Client: The target is a DinB family protein from Streptomyces: MSAELERPPLVGDERTTLLGWLELQRRILRWKCEGLSDQDAHRVVLPTSPLMTMAGLISHMRWVEHTWLEVLFLGGDKTKNPSFDEEDRDADWRVGGRSLAELLAEYETQCERSDEIVAAASLDDVGRDTEFRSGGASLRWMLVHLVEETGRHAGHADIVRELLDGTKGYS

The starting minibinder is: RSRNIDELERFLESSGLADVFDFLMSDPEFEDDFDKFREENPNASKKEIVEFLIKWVKYQYMSGGRMSDDARDALKALRKLLKQQ

Folding the sequences together gives this model.
Amino acid sequence: MSAELERPPLVGDERTTLLGWLELQRRILRWKCEGLSDQDAHRVVLPTSPLMTMAGLISHMRWVEHTWLEVLFLGGDKTKNPSFDEEDRDADWRVGGRSLAELLAEYETQCERSDEIVAAASLDDVGRDTEFRSGGASLRWMLVHLVEETGRHAGHADIVRELLDGTKGYS
Amino acid sequence: RSRNIDELERFLESSGLADVFDFLMSDPEFEDDFDKFREENPNASKKEIVEFLIKWVKYQYMSGGRMSDDARDALKALRKLLKQQ
């Protein structure tokens, strides 16, 4: 296993463990995009879930991190986040014709911003948003959720990538 | 069940939103929250009542930018009603 996909230390404090597991899931997700053309990144391979393309997964995970850390934790601006579109429940999955490289760059930029937010706060701090019940969660809770969701979507990316070109997971 | 809830039921039913009322009452926290709102705002207009309902549904049912279909349907109906007030 490359150093980029190594698990966090077996013994470490809660912060090191949570951030290490999150970073591993993020790296697995990005790793599943390596070598894909834009055509394949946008290709529908799950007929009953046509928005679950590799490009869609990357867009979705960018906005999931933005939602939890910028909007709910910091109480920041949600007006440009499609996850809060009240008419289109899937707006954060819709990528148009944007290139995979652009989508990955936006995801990486968000992950860097997410890391800055987490580094500046205690795990016991509570979200600043008061519009939504989930804005009252602790940062610890939000990080566990991000690990869960990033990992779940990394598993979806495993299946999508295998259907595209036969590439299997890193077992 | 409170007089404020009975008045709300009549208002929503007369506006064609009986399904929204049923949805709200299916939540065990709604009646107490609505009664508290009415205690704090005894002269609230119909517009202000609909504004409260919209905020309450968003608060209660939007999690991480996600909302169930029933909650989304309730919000759409309430926003349409709001425009009529």

Consultant: Every structure and outcome here is computed, with none measured in an assay.

Client: How does binding shift, if at all, with Gln60→His in the binder?

Consultant: It is predicted to shift upward. Gln60, in helix 4, only grazes target Arg133, whereas histidine hydrogen-bonds to it and packs against it. A compact polar ring seems to suit that arginine, and the mutation enters the parent sequence.

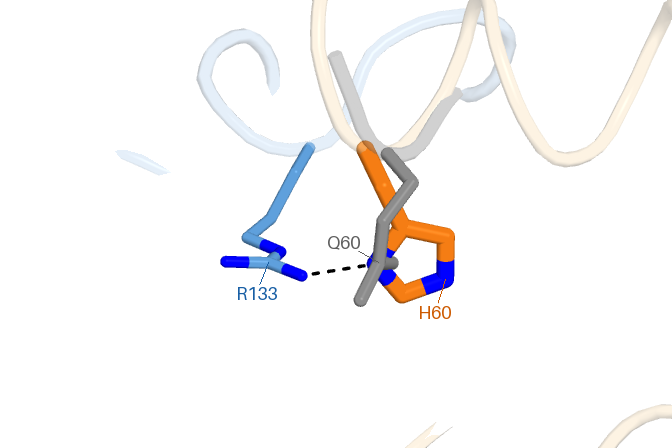
Gln60→His beside target Arg133, with the old side chain gray, the new one orange and target residues blue. These views use one predicted model apiece and draw its polar contacts as dashes; the description keeps to bonds found in a majority of the models.

Client: How does Lys76→Arg fare against that parent sequence?

Consultant: About equally in the prediction, so it is set aside. Lys76, in helix 5, has no lasting contact, while arginine forms a salt bridge with target Glu87. Binder Arg66 also comes near target Arg89, and their like charges may offset the gain.

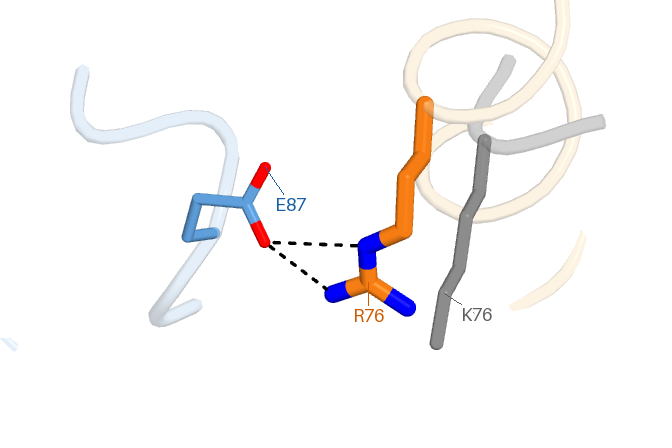
Lys76→Arg with target Glu87.

Client: Where should His60→Trp/Met62→Leu/Arg66→Tyr rank?

Consultant: Far below the parent sequence, with no reliable binding pose predicted. It replaces the histidine that holds target Arg133 and the loop methionine that rests on target Phe84 and Phe132. Either loss could matter, but the three mutations can't be separated.

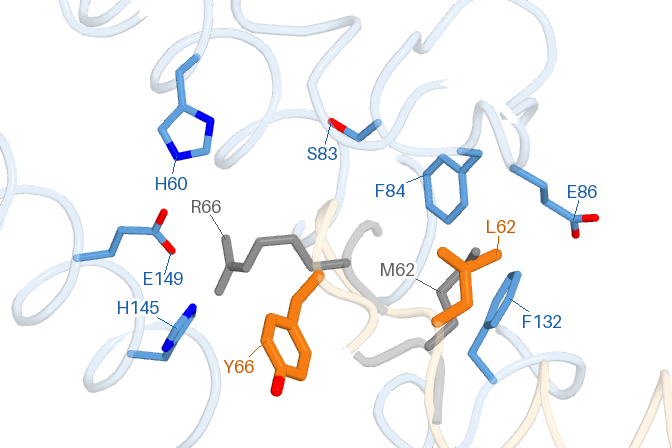
Met62→Leu/Arg66→Tyr near target His60, Phe84 and Phe132.

Client: Would Met62→Phe/Ser63→Leu count as affinity maturation?

Consultant: Yes, predicted affinity improves, and both join the parent sequence. The binder repositions, with Phe62 keeping methionine's contacts to target Phe84 and Phe132 and adding Glu86. Ser63 hardly reaches the target, but leucine packs against its Leu72, Phe84 and Phe132. Together they probably cover this hydrophobic patch better.

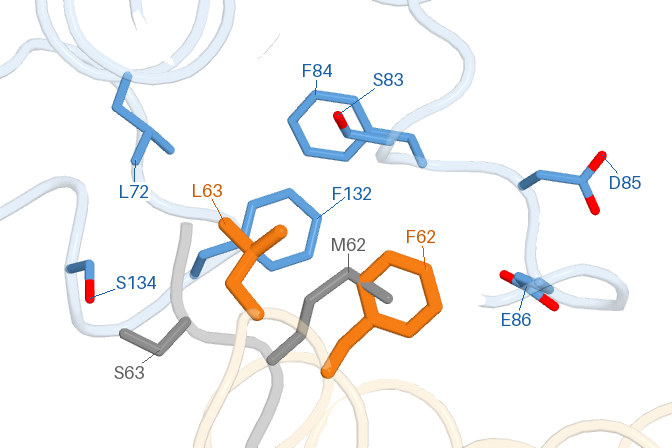
Met62→Phe/Ser63→Leu with target Leu72, Phe84, Glu86 and Phe132.

Client: Would you expect His60→Tyr/Asp69→Phe/Arg72→Leu to loosen the hold?

Consultant: Yes, the modelled hold loosens greatly. Tyr60 still leans on target Arg133 but lacks the hydrogen bond. In helix 5, Phe69 gives up the salt bridge to target Arg89, and binder Leu72 packs on target Glu86 and Arg89 but loses a hydrogen bond to the Asp85 backbone. Packing seems a poor substitute for these polar links.

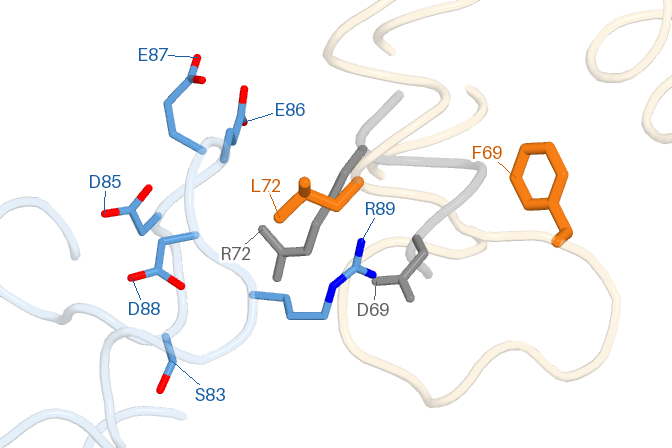
Arg72→Leu/Asp69→Phe beside the target loop from Asp85 to Arg89.

Client: Evaluate Tyr59→Phe: better, worse or equivalent?

Consultant: A worse binder, as predicted, so it is left out. Without its hydroxyl, this helix 4 ring still packs against target Phe132 and Arg133, and the backbone hydrogen bond to Arg133 remains. Binder His60, Leu63 and Asp69 each lose some packing, though the local contacts don't explain why.

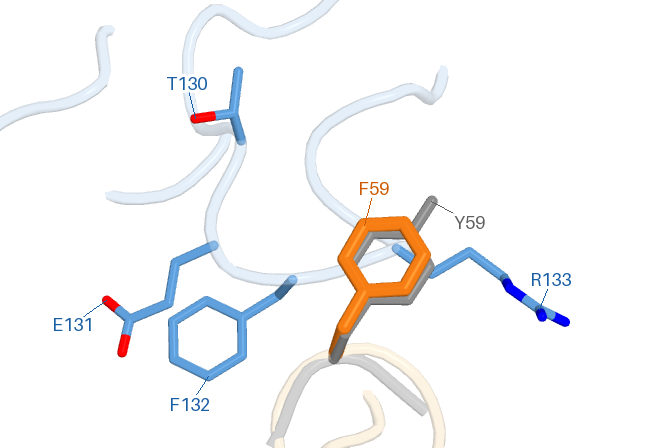
Tyr59→Phe with target Phe132 and Arg133.

Client: How does binding shift with Tyr59→Phe/Arg72→Trp/Lys76→Arg?

Consultant: Upward, by prediction, and all three enter the parent sequence. Arg72 touches target Asp85 and Arg89, whereas tryptophan lies along the loop from Glu86 to Arg89. Phe59 adds packing on target Glu131, and Arg76 has no stable partner. The pose moves: binder Leu63 trades target Leu72 and Phe84 for Trp68, and binder Met67 gains a backbone hydrogen bond to target Arg89. Since neither Phe59 nor Arg76 helps alone, tryptophan's broad ring is the likeliest cause, although no variant isolates it.

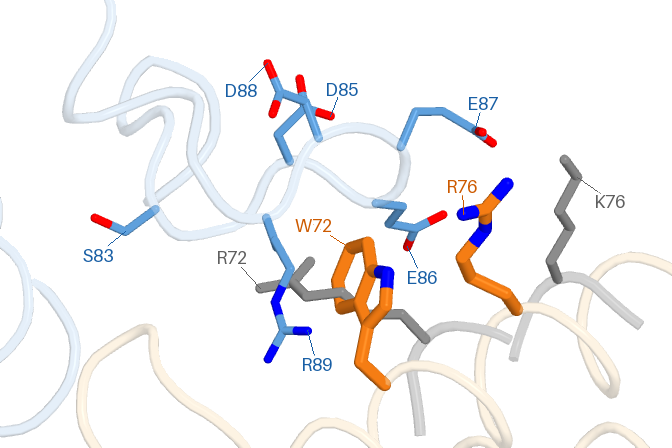
Arg72→Trp/Lys76→Arg along target Glu86, Glu87, Asp88 and Arg89.

Client: How does Phe59→Met/Leu63→Met/Gly65→Pro fare?

Consultant: Far worse in the prediction. Met59 loses packing on target Glu131 and the backbone hydrogen bond to Arg133, while Met63 leaves target Trp68. Binder Glu29 also loses its salt bridge to Arg133. Proline may distort the binder's loop where glycine allows flexibility, but the blame can't be assigned.

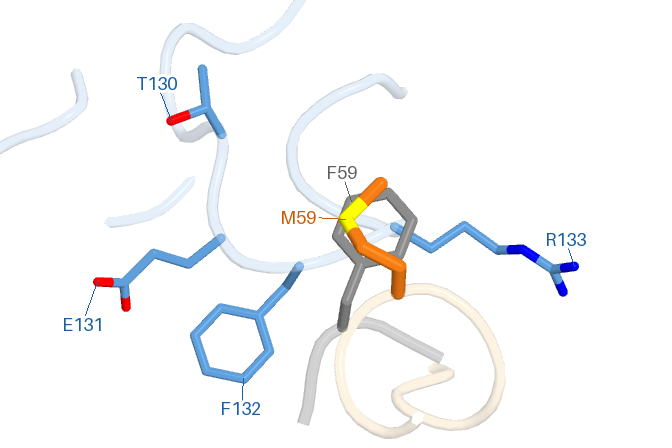
Phe59→Met with target Glu131, Phe132 and Arg133.

Client: Where should Arg66→Tyr rank?

Consultant: Level with the parent sequence in predicted binding, so arginine stays. It only brushes target His60, and tyrosine finds no consistent partner, suggesting this loop position contributes little. Binder Leu63 slips off target Trp68 without evident cost.

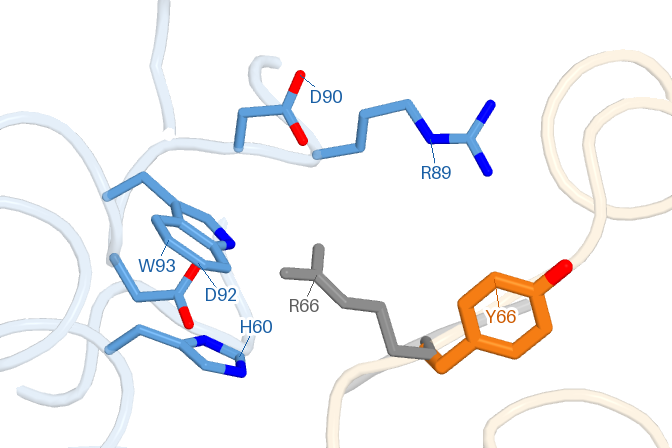
Arg66→Tyr near target His60, Arg89 and Asp92.

Client: Would Arg79→Lys mature affinity?

Consultant: No, computed affinity stays flat, and Arg79 remains. From helix 5, lysine keeps the packing and salt bridge with target Glu86, exchanging a hydrogen bond to its backbone for a salt bridge with Glu87. Either long, positive side chain appears to suit this acidic loop.

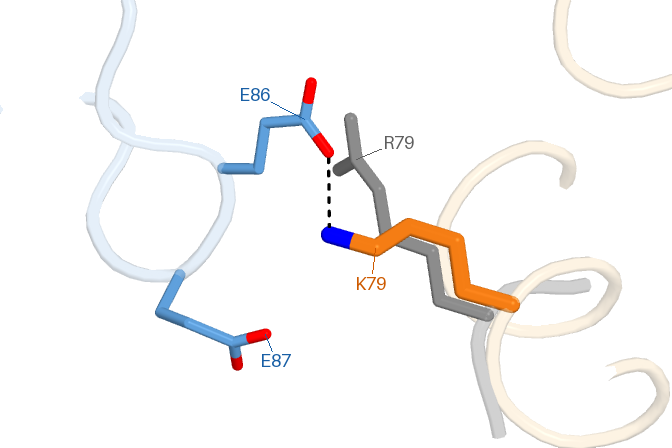
Arg79→Lys with target Glu86 and Glu87.

Client: Would Arg66→Asp/Asp69→Tyr/Trp72→Arg loosen the hold?

Consultant: Yes, a large loosening is expected. Asp66 and Tyr69 scarcely reach target Arg89, so the salt bridge from position 69 is gone. Arg72 packs only on Arg89, abandoning tryptophan's contacts with target Glu86 through Asp88. The combined loss of charge pairing and coverage probably explains the drop.

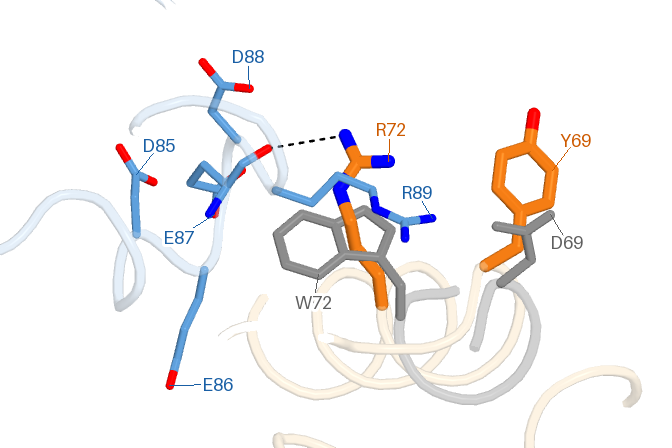
Trp72→Arg/Asp69→Tyr beside target Glu86 through Arg89.

Client: Is Phe59→Leu/His60→Asn/Gly65→Arg better, worse or equivalent?

Consultant: A much worse binder by prediction, with no dependable pose to inspect. Both rings that meet target Arg133 are replaced by smaller side chains, and the loop glycine becomes bulky and charged. Any of these could be responsible.

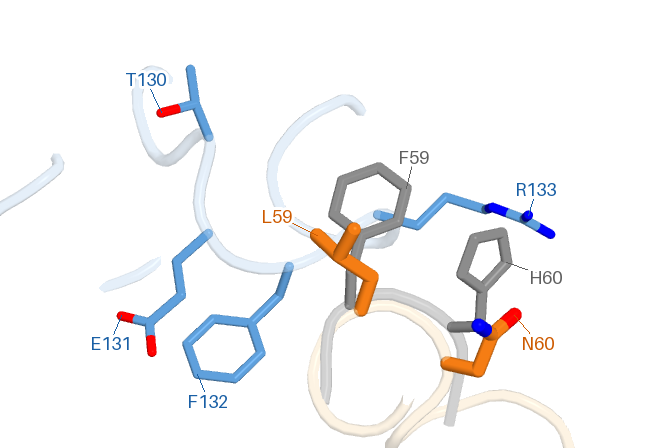
Phe59→Leu/His60→Asn laid onto the earlier design's pose, beside target Phe132 and Arg133.

Client: How does binding shift with Glu29→Ala/Leu63→Glu/Arg66→Ala?

Consultant: Predicted binding doesn't shift, so the parent sequence stands. Ala29, in helix 3, loses the salt bridge to target Arg133. Glu63 leaves target Trp68 but forms its own bridge to Arg133 and a hydrogen bond to Ser134, while Ala66 has no regular contact. One acid may simply be standing in for another.

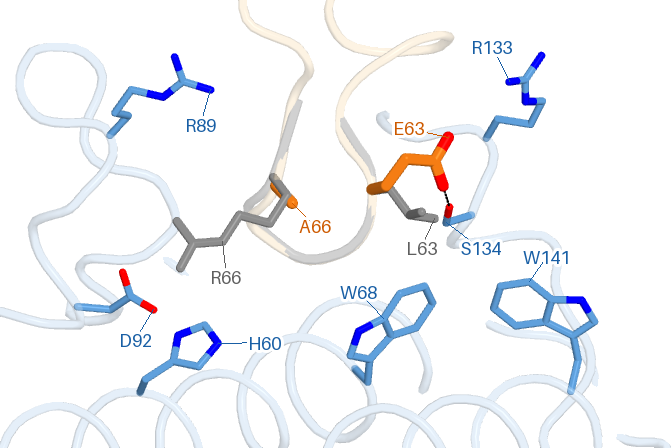
Leu63→Glu/Arg66→Ala near target Trp68, Arg133 and Ser134.

Client: How does Leu63→Arg/Met67→Ala/Asp69→Met fare?

Consultant: Far worse, as modelled. Arg63 loses target Trp68 and finds no replacement. Ala67 lacks the backbone hydrogen bond to target Arg89, and Met69 packs against that arginine without pairing with its charge. Since leaving Trp68 is tolerated in other variants, I suspect the weakened grip on Arg89, or the added positive charge near target Arg133.

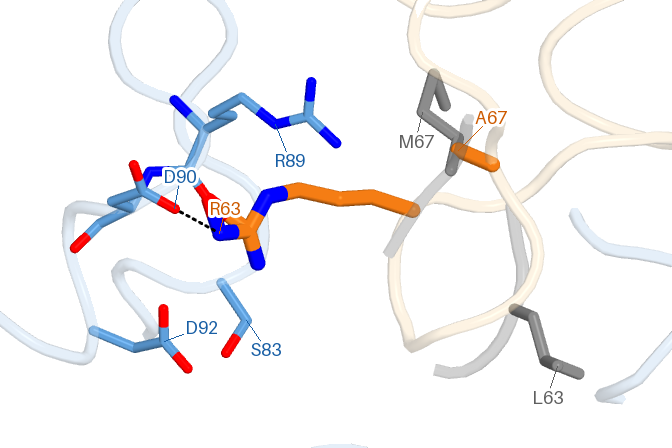
Leu63→Arg/Met67→Ala near target Ser83 and Arg89, with the old binder laid onto the new pose.

Client: Where should Arg79→Ala rank?

Consultant: Far below the parent sequence, and no trustworthy pose is predicted. Alanine has neither the reach nor the charge to replace arginine's packing, hydrogen bond and salt bridge with target Glu86. Given that lysine is tolerated, this single mutation suggests that a long, positive side chain is an anchor here.

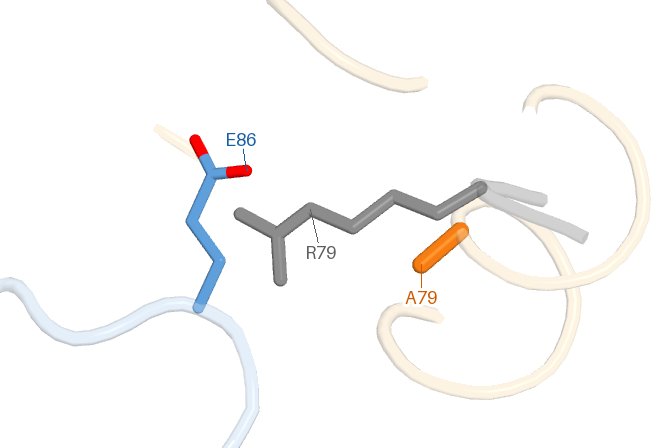
Arg79→Ala laid onto the earlier design's pose, beside target Glu86.

Client: Would Phe59→Arg/His60→Glu/Arg66→Phe mature affinity?

Consultant: No, predicted affinity erodes sharply. Arg59 keeps phenylalanine's contacts, Glu60 replaces histidine's hydrogen bond and packing with a salt bridge to target Arg133, and Phe66 has no firm partner. Binder Glu29 loses its own bridge to Arg133. The contacts don't fully explain so large a fall, though Arg59 does put a positive charge against the target's arginine.

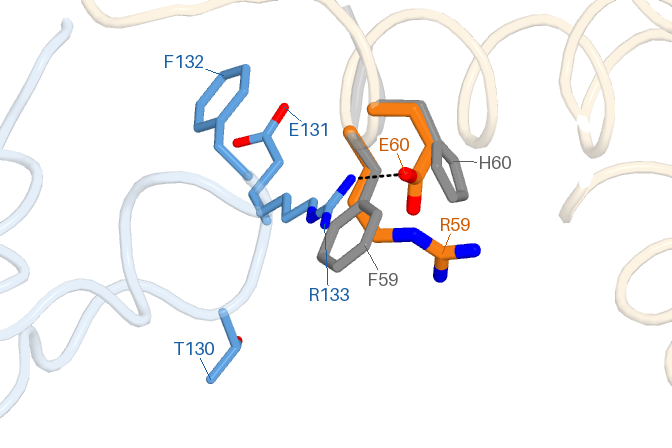
Phe59→Arg/His60→Glu with target Glu131, Phe132 and Arg133.

Client: Which design comes out best overall?

Consultant: The one carrying Tyr59→Phe/Gln60→His/Met62→Phe/Ser63→Leu/Arg72→Trp/Lys76→Arg. It is predicted to bind far better than the starting design, with a confidently modelled interface.

Its sequence is: RSRNIDELERFLESSGLADVFDFLMSDPEFEDDFDKFREENPNASKKEIVEFLIKWVKFHYFLGGRMSDDAWDALRALRKLLKQQ

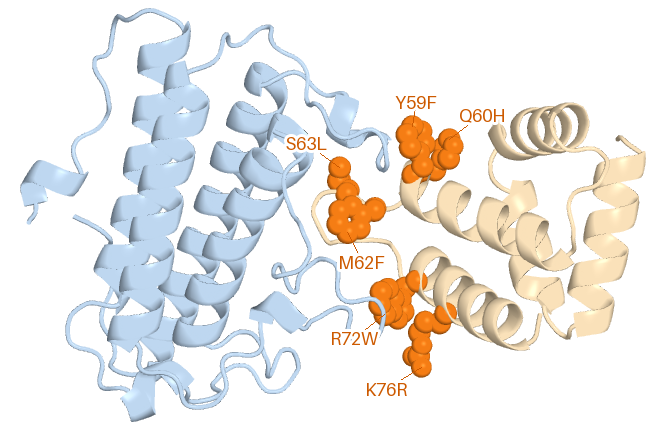
The whole final complex, with the target pale blue, the binder pale orange and the side chains that differ from the start as orange spheres.

Client: What does this target want from a binder?

Consultant: The predictions favor a grip on two regions. Around target Glu131 to Arg133 and neighboring Phe84, they favor histidine at binder position 60 and aromatic rings at 59 and 62, with binder Lys58 pairing with Glu131 and Glu29 with Arg133. Phenylalanine at 59 comes out ahead of tyrosine only alongside other mutations. Position 63 accepts leucine, or glutamate when Glu29 and Arg66 become alanine.

Along the target's Glu86 to Arg89 loop, they favor broad packing from binder Trp72, a negative Asp69 and the Met67 backbone facing Arg89, and arginine or lysine at 79 facing Glu86. Binder positions 66 and 76 seem to matter little.

The clearest thing to avoid is shortening position 79 to alanine. Variants that replace binder His60, Gly65 or Asp69, or remove the ring at 59, are also predicted to bind far worse, although each carries other mutations too. An added salt bridge does not by itself ensure better predicted binding.